Scientist: The target is the CATRA-Associated Small Protein domain-containing protein from Pseudonocardiaceae.

Target sequence: MWLDDVFRQDAHQVLAALLGARRSAVEWSTVADAVGDLESALRAGDAARFDSMVARLERMTEPRVDDIDPKEDAPPPPPLRDRMVHLQRQMDVDNLDDRKDLQGKEK

Starting antibody Fv, numbered sequentially along each chain: VH: EVQLVQSGAEVKKPGESLKISCKGSGYTFTNSWIGWVRQMPGKGLEWMGVIYPGTGNTRYSPSFQGQVTISADKSISTAYLQWSSLKASDTAMYYCARIPSSLELRLSGKKAAVWGKGTTVTVSS VL: QSVLTQPPSASGTPGQRVTISCSGSSSISFTVRLYWYQQLPGTAPKLFIYRGEYRPSGVPDRFSGSKSGTSASLAISGLRSEDEADYYCAARDISLSGLVFGTGTKVTVL

Modelled complex:
Amino acid sequence: MWLDDVFRQDAHQVLAALLGARRSAVEWSTVADAVGDLESALRAGDAARFDSMVARLERMTEPRVDDIDPKEDAPPPPPLRDRMVHLQRQMDVDNLDDRKDLQGKEK
Amino acid sequence: EVQLVQSGAEVKKPGESLKISCKGSGYTFTNSWIGWVRQMPGKGLEWMGVIYPGTGNTRYSPSFQGQVTISADKSISTAYLQWSSLKASDTAMYYCARIPSSLELRLSGKKAAVWGKGTTVTVSS
Amino acid sequence: QSVLTQPPSASGTPGQRVTISCSGSSSISFTVRLYWYQQLPGTAPKLFIYRGEYRPSGVPDRFSGSKSGTSASLAISGLRSEDEADYYCAARDISLSGLVFGTGTKVTVL
Repeated sequence: MWLDDVFRQDAHQVLAALLGARRSAVEWSTVADAVGDLESALRAGDAARFDSMVARLERMTEPRVDDIDPKEDAPPPPPLRDRMVHLQRQMDVDNLDDRKDLQGKEK
Repeated sequence: EVQLVQSGAEVKKPGESLKISCKGSGYTFTNSWIGWVRQMPGKGLEWMGVIYPGTGNTRYSPSFQGQVTISADKSISTAYLQWSSLKASDTAMYYCARIPSSLELRLSGKKAAVWGKGTTVTVSS
Repeated sequence: QSVLTQPPSASGTPGQRVTISCSGSSSISFTVRLYWYQQLPGTAPKLFIYRGEYRPSGVPDRFSGSKSGTSASLAISGLRSEDEADYYCAARDISLSGLVFGTGTKVTVL
């Protein structure tokens, strides 16, 4: 029980790091697959698999082995970005202060 | 940097109440889990429970559910461990610990995984 | 309830390699949440290994962790007198939804 709540914070921080990252299209495809697996684990209530998928996503935040030409790197594609933002909010249900600040700027 | 400062040693009698404290500094207190750990004399470590001070969400390990109260006052960046009626078997060292994420451990190293120095509680009749 | 079993003691002379085992029941998972702590006499525990094999920066590289199935170990190579301490593993107990500490190992440097 309490460990699952602690792991939600891990997921929240990992998703924040990926949302601010720049990567190649191939790398974002790999990230998208891992995000899908994390979503599936969360829906299934599979805590062990959820924890494993968070660890996999965390490894994708590591600095790459010397990539000399990052010019092709880009932010997450909009569909993936939107999924990660949605998932991050599920991990941070208890952070209502951020929601209050955003309410005045509703789209 | 990240610090957890615990309240001083306590000498109590069975049946008395007690509230010990753990004050955090050098990080955003409301955004980290704080855990409490018991170490009885000459024994190992035992997780008692955790709190997320930003929401007050509290979780207890089964052996400690109903035995202690974990709370926090986020306005003074302080977590608490409390007994309504102490027993001699509560004699132990009590640590608070900031629970870092794995990402924090990779980025900030051992500085993310800070423990208080401990509060000795002695309960004798 | 759940027990992570460690040998009660281990010893070596300076420069030797010492290993400490950690094993648990089927409800224990070493897959991701596997930690090792060092506790020097009279002090709070310090995290030395996380995720079974990673050292946070500031921990000497002579400390290494490994895991296999339901077993985990900590190795101290190049043993030094300052390594004399109690060492605890900690791992996820799926049945209790929490972390459990091992029974502890006292390492003595001869």

Colleague: The structures and binding effects are all computed rather than measured, and could be mistaken.

Scientist: Tighter or looser binding after heavy-chain p.Ile99Asn and p.Arg106Gly with light-chain p.Arg92Leu and p.Ser97Leu?

Colleague: Much looser, by prediction, with no reliable pose. Originally, heavy-chain Arg106 forms a salt bridge with target Glu58, and light-chain Arg92 with target Asp4 and Asp51. Removing positive charge opposite this acidic surface may hurt, though no single substitution can be blamed.

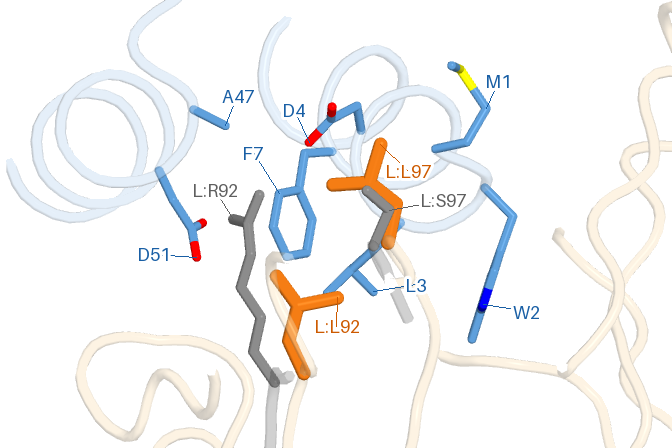
Light-chain p.Arg92Leu and p.Ser97Leu, overlaid on the earlier pose near target Met1, Asp4 and Asp51, with old side chains gray, new ones orange and target residues blue. Throughout, dashed lines are the polar contacts of just the one model drawn; the discussion ignores those that don't recur across predictions.

Scientist: Does heavy-chain p.Tyr52Glu with light-chain p.Arg51Gly, p.Tyr54Phe and p.Leu96Gly reduce binding?

Colleague: Yes, predicted binding drops sharply, and the pose is uncertain. Light-chain Arg51 gives up its salt bridge to target Glu58, while the other replaced residues only graze the target. Losing a positive charge and adding a negative one plausibly suits an acidic partner poorly.

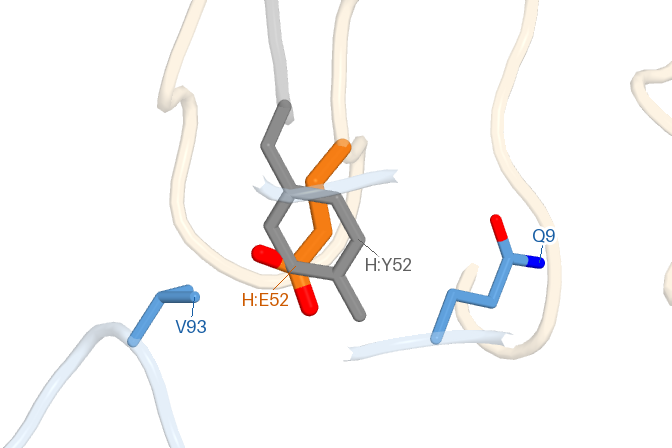
Heavy-chain p.Tyr52Glu with target Gln9 and Val93.

Scientist: What would you expect from heavy-chain p.Thr55Tyr?

Colleague: Expect weaker binding, likely. In the CDR-H2 loop, threonine rests against target Asp94, whereas tyrosine reaches target Leu96 instead. The ring may be too bulky for the original spot, and new contacts elsewhere don't compensate.

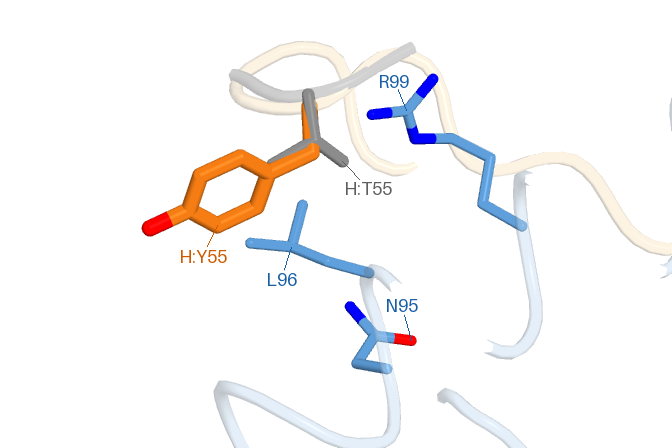
Heavy-chain p.Thr55Tyr near target Asn95, Leu96 and Arg99, with the old binder overlaid on the new pose.

Scientist: Tighter or looser after heavy-chain p.Leu103Val?

Colleague: Looser, as modelled. This CDR-H3 leucine lies against target Gln13 and Glu58, with a backbone hydrogen bond to Glu58. Valine trades those for contact with target Val14, perhaps because it is too short to span the two helices.

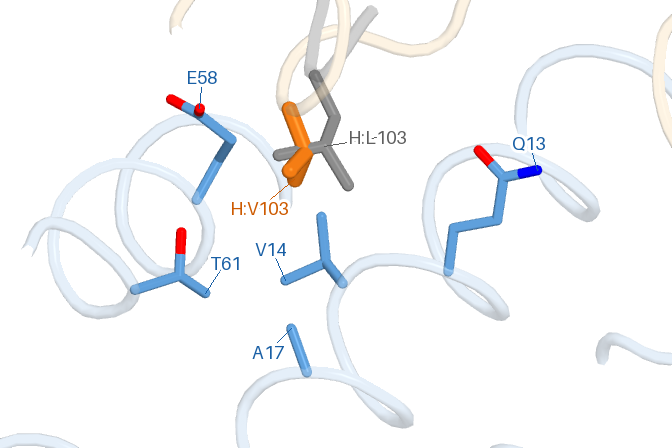
Heavy-chain p.Leu103Val with target Gln13, Val14 and Glu58.

Scientist: Does light-chain p.Arg33Lys reduce binding?

Colleague: Yes, the prediction is that it does. In CDR-L1, lysine keeps arginine's salt bridges to target Asp10 and Asp51 and its contact with Phe7, but no longer packs against Asp51. The pose shifts, and light-chain Arg92 loses its bridge to that aspartate. Arginine's broad, flat tip seems to matter beyond its charge.

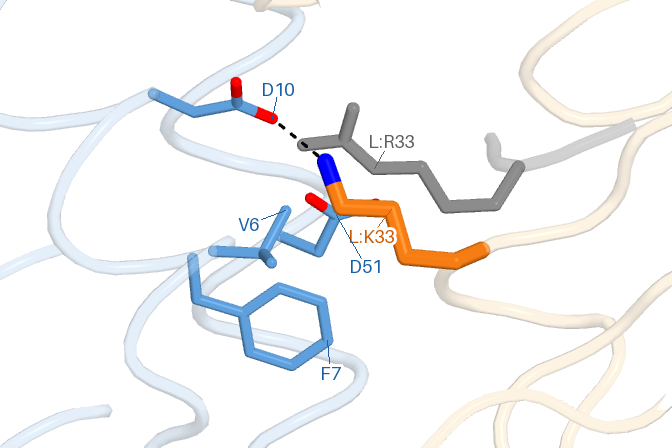
Light-chain p.Arg33Lys with target Phe7, Asp10 and Asp51.

Scientist: What would you expect from heavy-chain p.Asn57Arg with light-chain p.Val32His, p.Arg33Lys and p.Arg92Val?

Colleague: Expect weaker binding. Heavy-chain Arg57 gains a salt bridge to target Asp5, and light-chain His32 a hydrogen bond to target Asp10. However, light-chain positions 33 and 92 both stop pairing with target Asp51, and 92 also lets go of Asp4. Those losses may outweigh the gains. The starting design remains the best design so far.

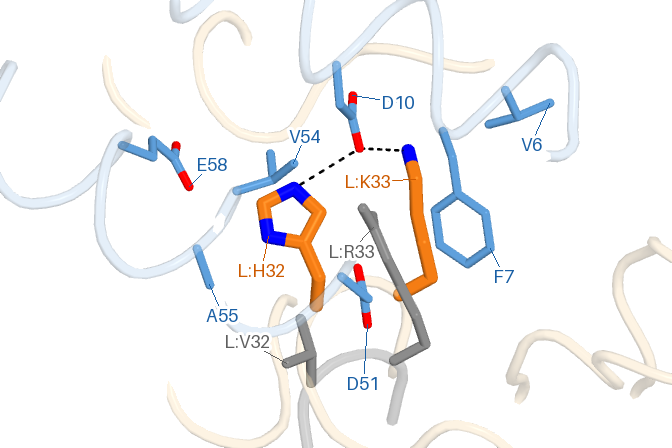
Light-chain p.Val32His and p.Arg33Lys with target Phe7, Asp10 and Asp51.

Scientist: Tighter or looser after heavy-chain p.Thr55Asn, p.Ser102Thr and p.Leu107Arg with light-chain p.Ser97His?

Colleague: Tighter, by prediction, so all four carry forward. On the heavy chain, Asn55 swaps contact with target Asp94 for a hydrogen bond to the Val93 backbone. Thr102 hydrogen-bonds to target Asp10 and Glu58, which serine hardly reached, and Arg107 to target Thr61, where leucine had no lasting contact. Light-chain His97 only brushes the target's N-terminus. The pose shifts and some contacts go; the new hydrogen bonds probably help, but the credit can't be divided.

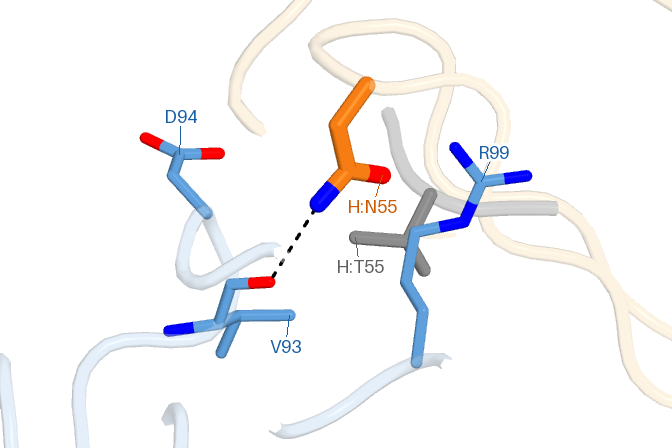
Heavy-chain p.Thr55Asn with target Val93, Asp94 and Arg99.

Scientist: Does light-chain p.Arg92Tyr with p.His97Ser reduce binding from there?

Colleague: Yes, it reduces predicted binding. In CDR-L3, tyrosine keeps arginine's contact with target Phe7 but loses Val6 and the salt bridge to Asp4. Position 97 touches lightly either way, so the missing charge is the likelier cause.

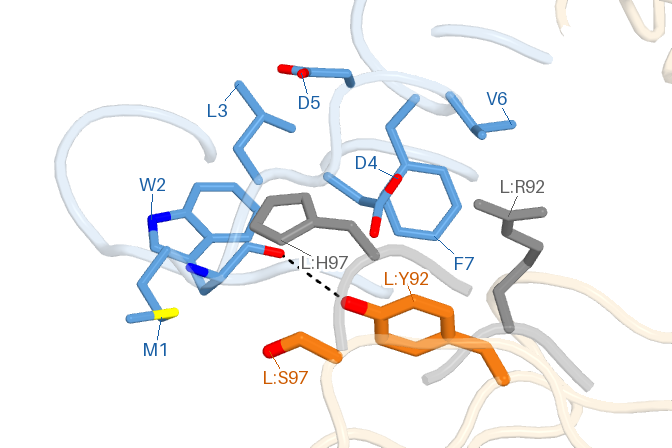
Light-chain p.Arg92Tyr and p.His97Ser with target residues Met1 through Phe7.

Scientist: What would you expect from heavy-chain p.Tyr52Val with light-chain p.Arg51Leu?

Colleague: Expect far weaker binding, with no dependable pose. In the best design so far, heavy-chain Tyr52 rests on target Val93, and light-chain Arg51 bridges target Asp51 and Glu58. Valine has less reach and leucine cannot pair with acids, so either could contribute.

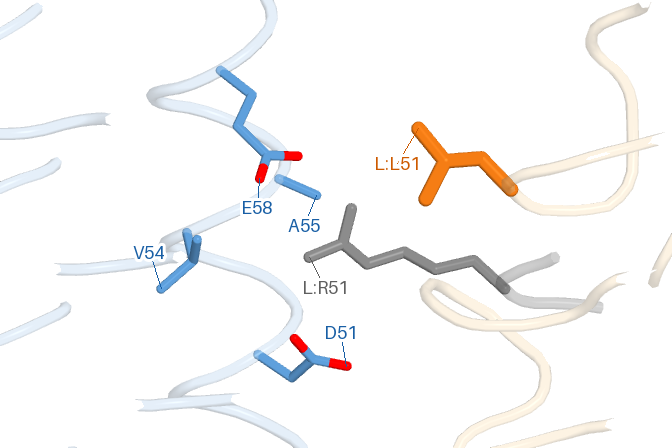
Light-chain p.Arg51Leu with target Asp51, Ala55 and Glu58.

Scientist: Tighter or looser after heavy-chain p.Ser101His?

Colleague: Much looser, as modelled. Histidine keeps serine's hydrogen bond to target Gln13 and packs against Gln9 and Gln13 instead of Asp10. The ring may crowd this part of CDR-H3, but the contacts don't explain so large a drop.

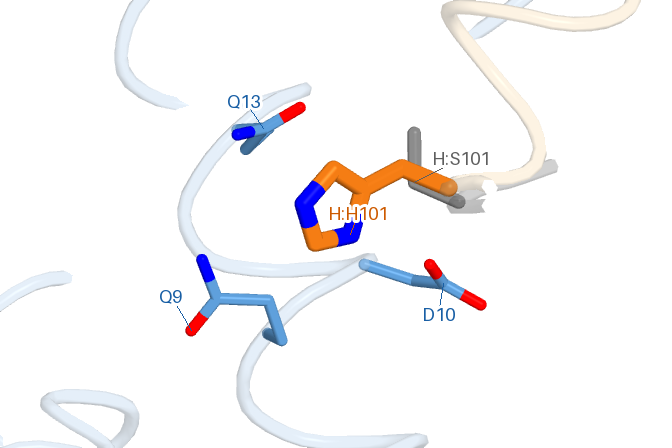
Heavy-chain p.Ser101His with target Gln9, Asp10 and Gln13.

Scientist: Does heavy-chain p.Asn31Lys with p.Arg106Met reduce binding?

Colleague: No, predicted binding increases, and this mutant becomes the best design so far. In CDR-H1, asparagine only skims target Gln9, while lysine forms a salt bridge with target Asp94, which heavy-chain Tyr52 now hydrogen-bonds to as well. Met106 gives up arginine's bridge to target Glu62 but packs against Glu58 and Glu62, and it no longer sits against the like-charged target Arg59. Either substitution, or both, could be responsible.

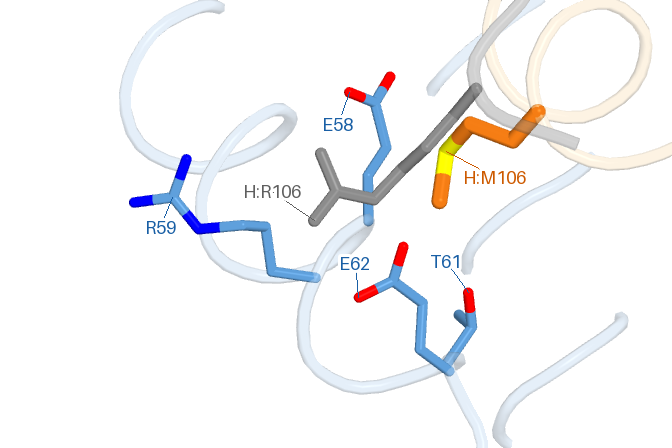
Heavy-chain p.Arg106Met with target Glu58, Arg59 and Glu62.

Scientist: What would you expect from heavy-chain p.Thr102Ile with light-chain p.Tyr35Asn?

Colleague: Expect much weaker binding. Isoleucine keeps the backbone hydrogen bond to target Asp10 but lacks the hydroxyl that also bonds to it. The pose shifts, and light-chain Arg33 loses its bridge to target Asp51. Light-chain position 35 makes no stable target contact with either residue, though tyrosine might support the neighboring loops.

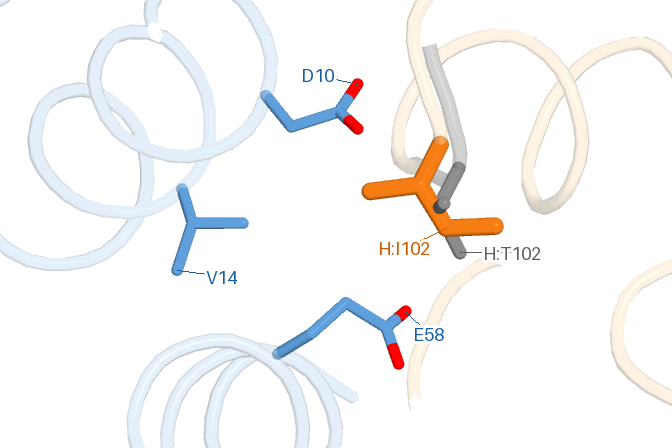
Heavy-chain p.Thr102Ile with target Asp10, Val14 and Glu58.

Scientist: Tighter or looser after heavy-chain p.Leu103Ser with light-chain p.Arg33Ile?

Colleague: Far looser, by prediction, and no convincing pose emerges. Serine offers little to replace leucine's packing on target Gln13, and isoleucine cannot reproduce arginine's bridges to target Asp10 and Asp51. Even milder substitutions at these positions lower predicted binding, so both probably contribute.

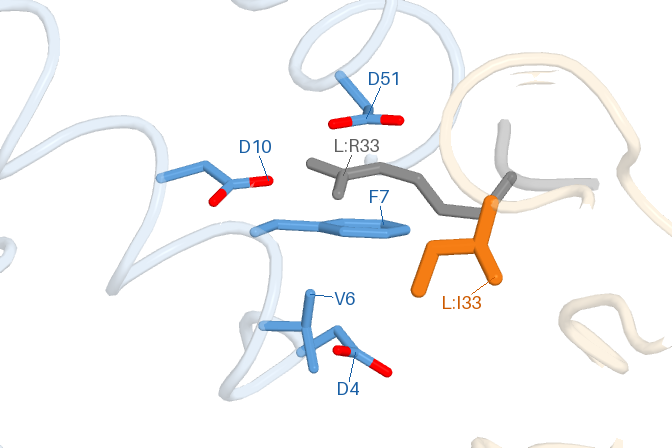
Light-chain p.Arg33Ile, overlaid on the earlier pose near target Phe7, Asp10 and Asp51.

Scientist: Does light-chain p.Arg51Lys reduce binding?

Colleague: No, predicted binding holds about level, and the arginine stays. In CDR-L2, lysine keeps the salt bridge to target Glu58 but loses Asp51 and Ala55. Light-chain Arg92 and Val32, respectively, pick those up, which may explain the tolerance.

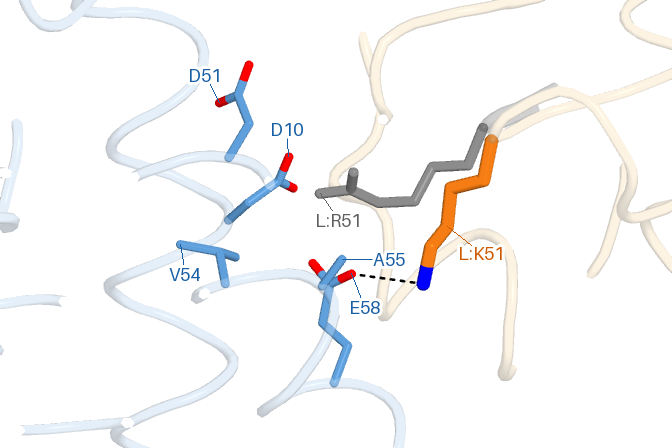
Light-chain p.Arg51Lys with target Asp51, Ala55 and Glu58.

Scientist: What would you expect from heavy-chain p.Tyr52Lys with light-chain p.Val32Ile, p.Tyr35Phe and p.Arg51Glu?

Colleague: Expect weaker binding, likely. Light-chain Glu51 pairs with target Arg59 but faces the like charge of Glu58. Heavy-chain Lys52 leaves target Val93 and Asp94 for Gln9, and light-chain Ile32 leaves target Phe7, Ala48 and Asp51 for Ser52. Light-chain Phe35, like the tyrosine, makes no steady contact. The pose also shifts, so the cause is hard to isolate.

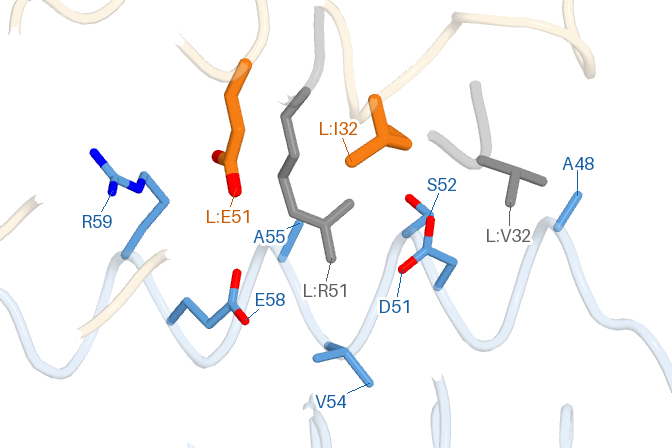
Light-chain p.Arg51Glu and p.Val32Ile with target Asp51, Ser52, Glu58 and Arg59.

Scientist: Tighter or looser after heavy-chain p.Trp33Phe?

Colleague: Tighter, as modelled, and it is kept. Phenylalanine retains tryptophan's contacts with target Asp5 and Val93 and adds Val6 and Gln9. The smaller ring apparently settles more snugly between CDR-H1 and the target helix.

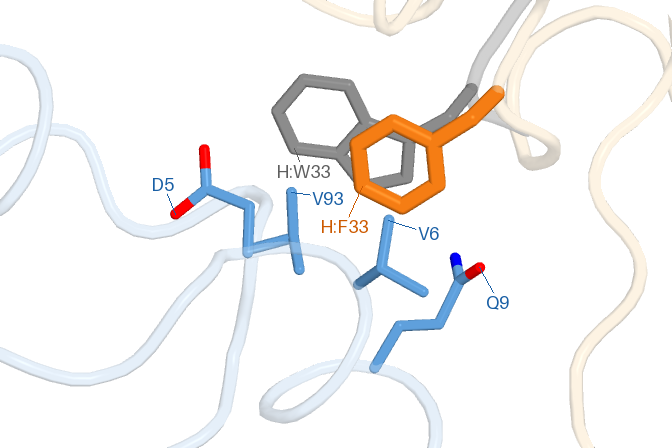
Heavy-chain p.Trp33Phe with target Asp5, Val6, Gln9 and Val93.

Scientist: Which design comes out best overall?

Colleague: That mutant, which carries heavy-chain p.Asn31Lys, p.Trp33Phe, p.Thr55Asn, p.Ser102Thr, p.Arg106Met and p.Leu107Arg with light-chain p.Ser97His. It is predicted to bind far better than the start, with a confidently modelled interface.

Its sequence is: VH: EVQLVQSGAEVKKPGESLKISCKGSGYTFTKSFIGWVRQMPGKGLEWMGVIYPGNGNTRYSPSFQGQVTISADKSISTAYLQWSSLKASDTAMYYCARIPSTLELMRSGKKAAVWGKGTTVTVSS VL: QSVLTQPPSASGTPGQRVTISCSGSSSISFTVRLYWYQQLPGTAPKLFIYRGEYRPSGVPDRFSGSKSGTSASLAISGLRSEDEADYYCAARDISLHGLVFGTGTKVTVL

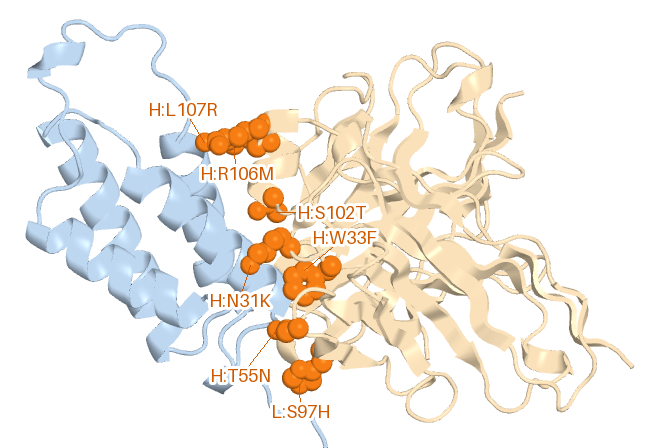
The whole final complex, with the target pale blue, the binder pale orange and side chains that differ from the start as orange spheres.

Scientist: So what does this target want from a binder?

Colleague: The predictions favor positive light-chain residues facing its acidic patch: Arg33 for target Asp10 and Asp51, Arg92 for Asp4, and arginine or lysine at 51 for Glu58. Light-chain Val32 adds packing against target Phe7.

On the heavy chain, they favor small hydroxyl-bearing residues at 101 and 102 for target Gln13, Asp10 and Glu58, leucine's reach at 103, and phenylalanine at 33 against target Val6 and Val93. Heavy-chain Lys31, Tyr52 and Asn55 hold target Val93 and Asp94, while Met106 and Arg107 cover Glu58, Thr61 and Glu62, though the support for these comes from combined substitutions.

They argue against neutralizing or reversing those light-chain charges, assuming lysine can always replace arginine, shortening heavy-chain Leu103, and putting rings at heavy-chain 55 or 101.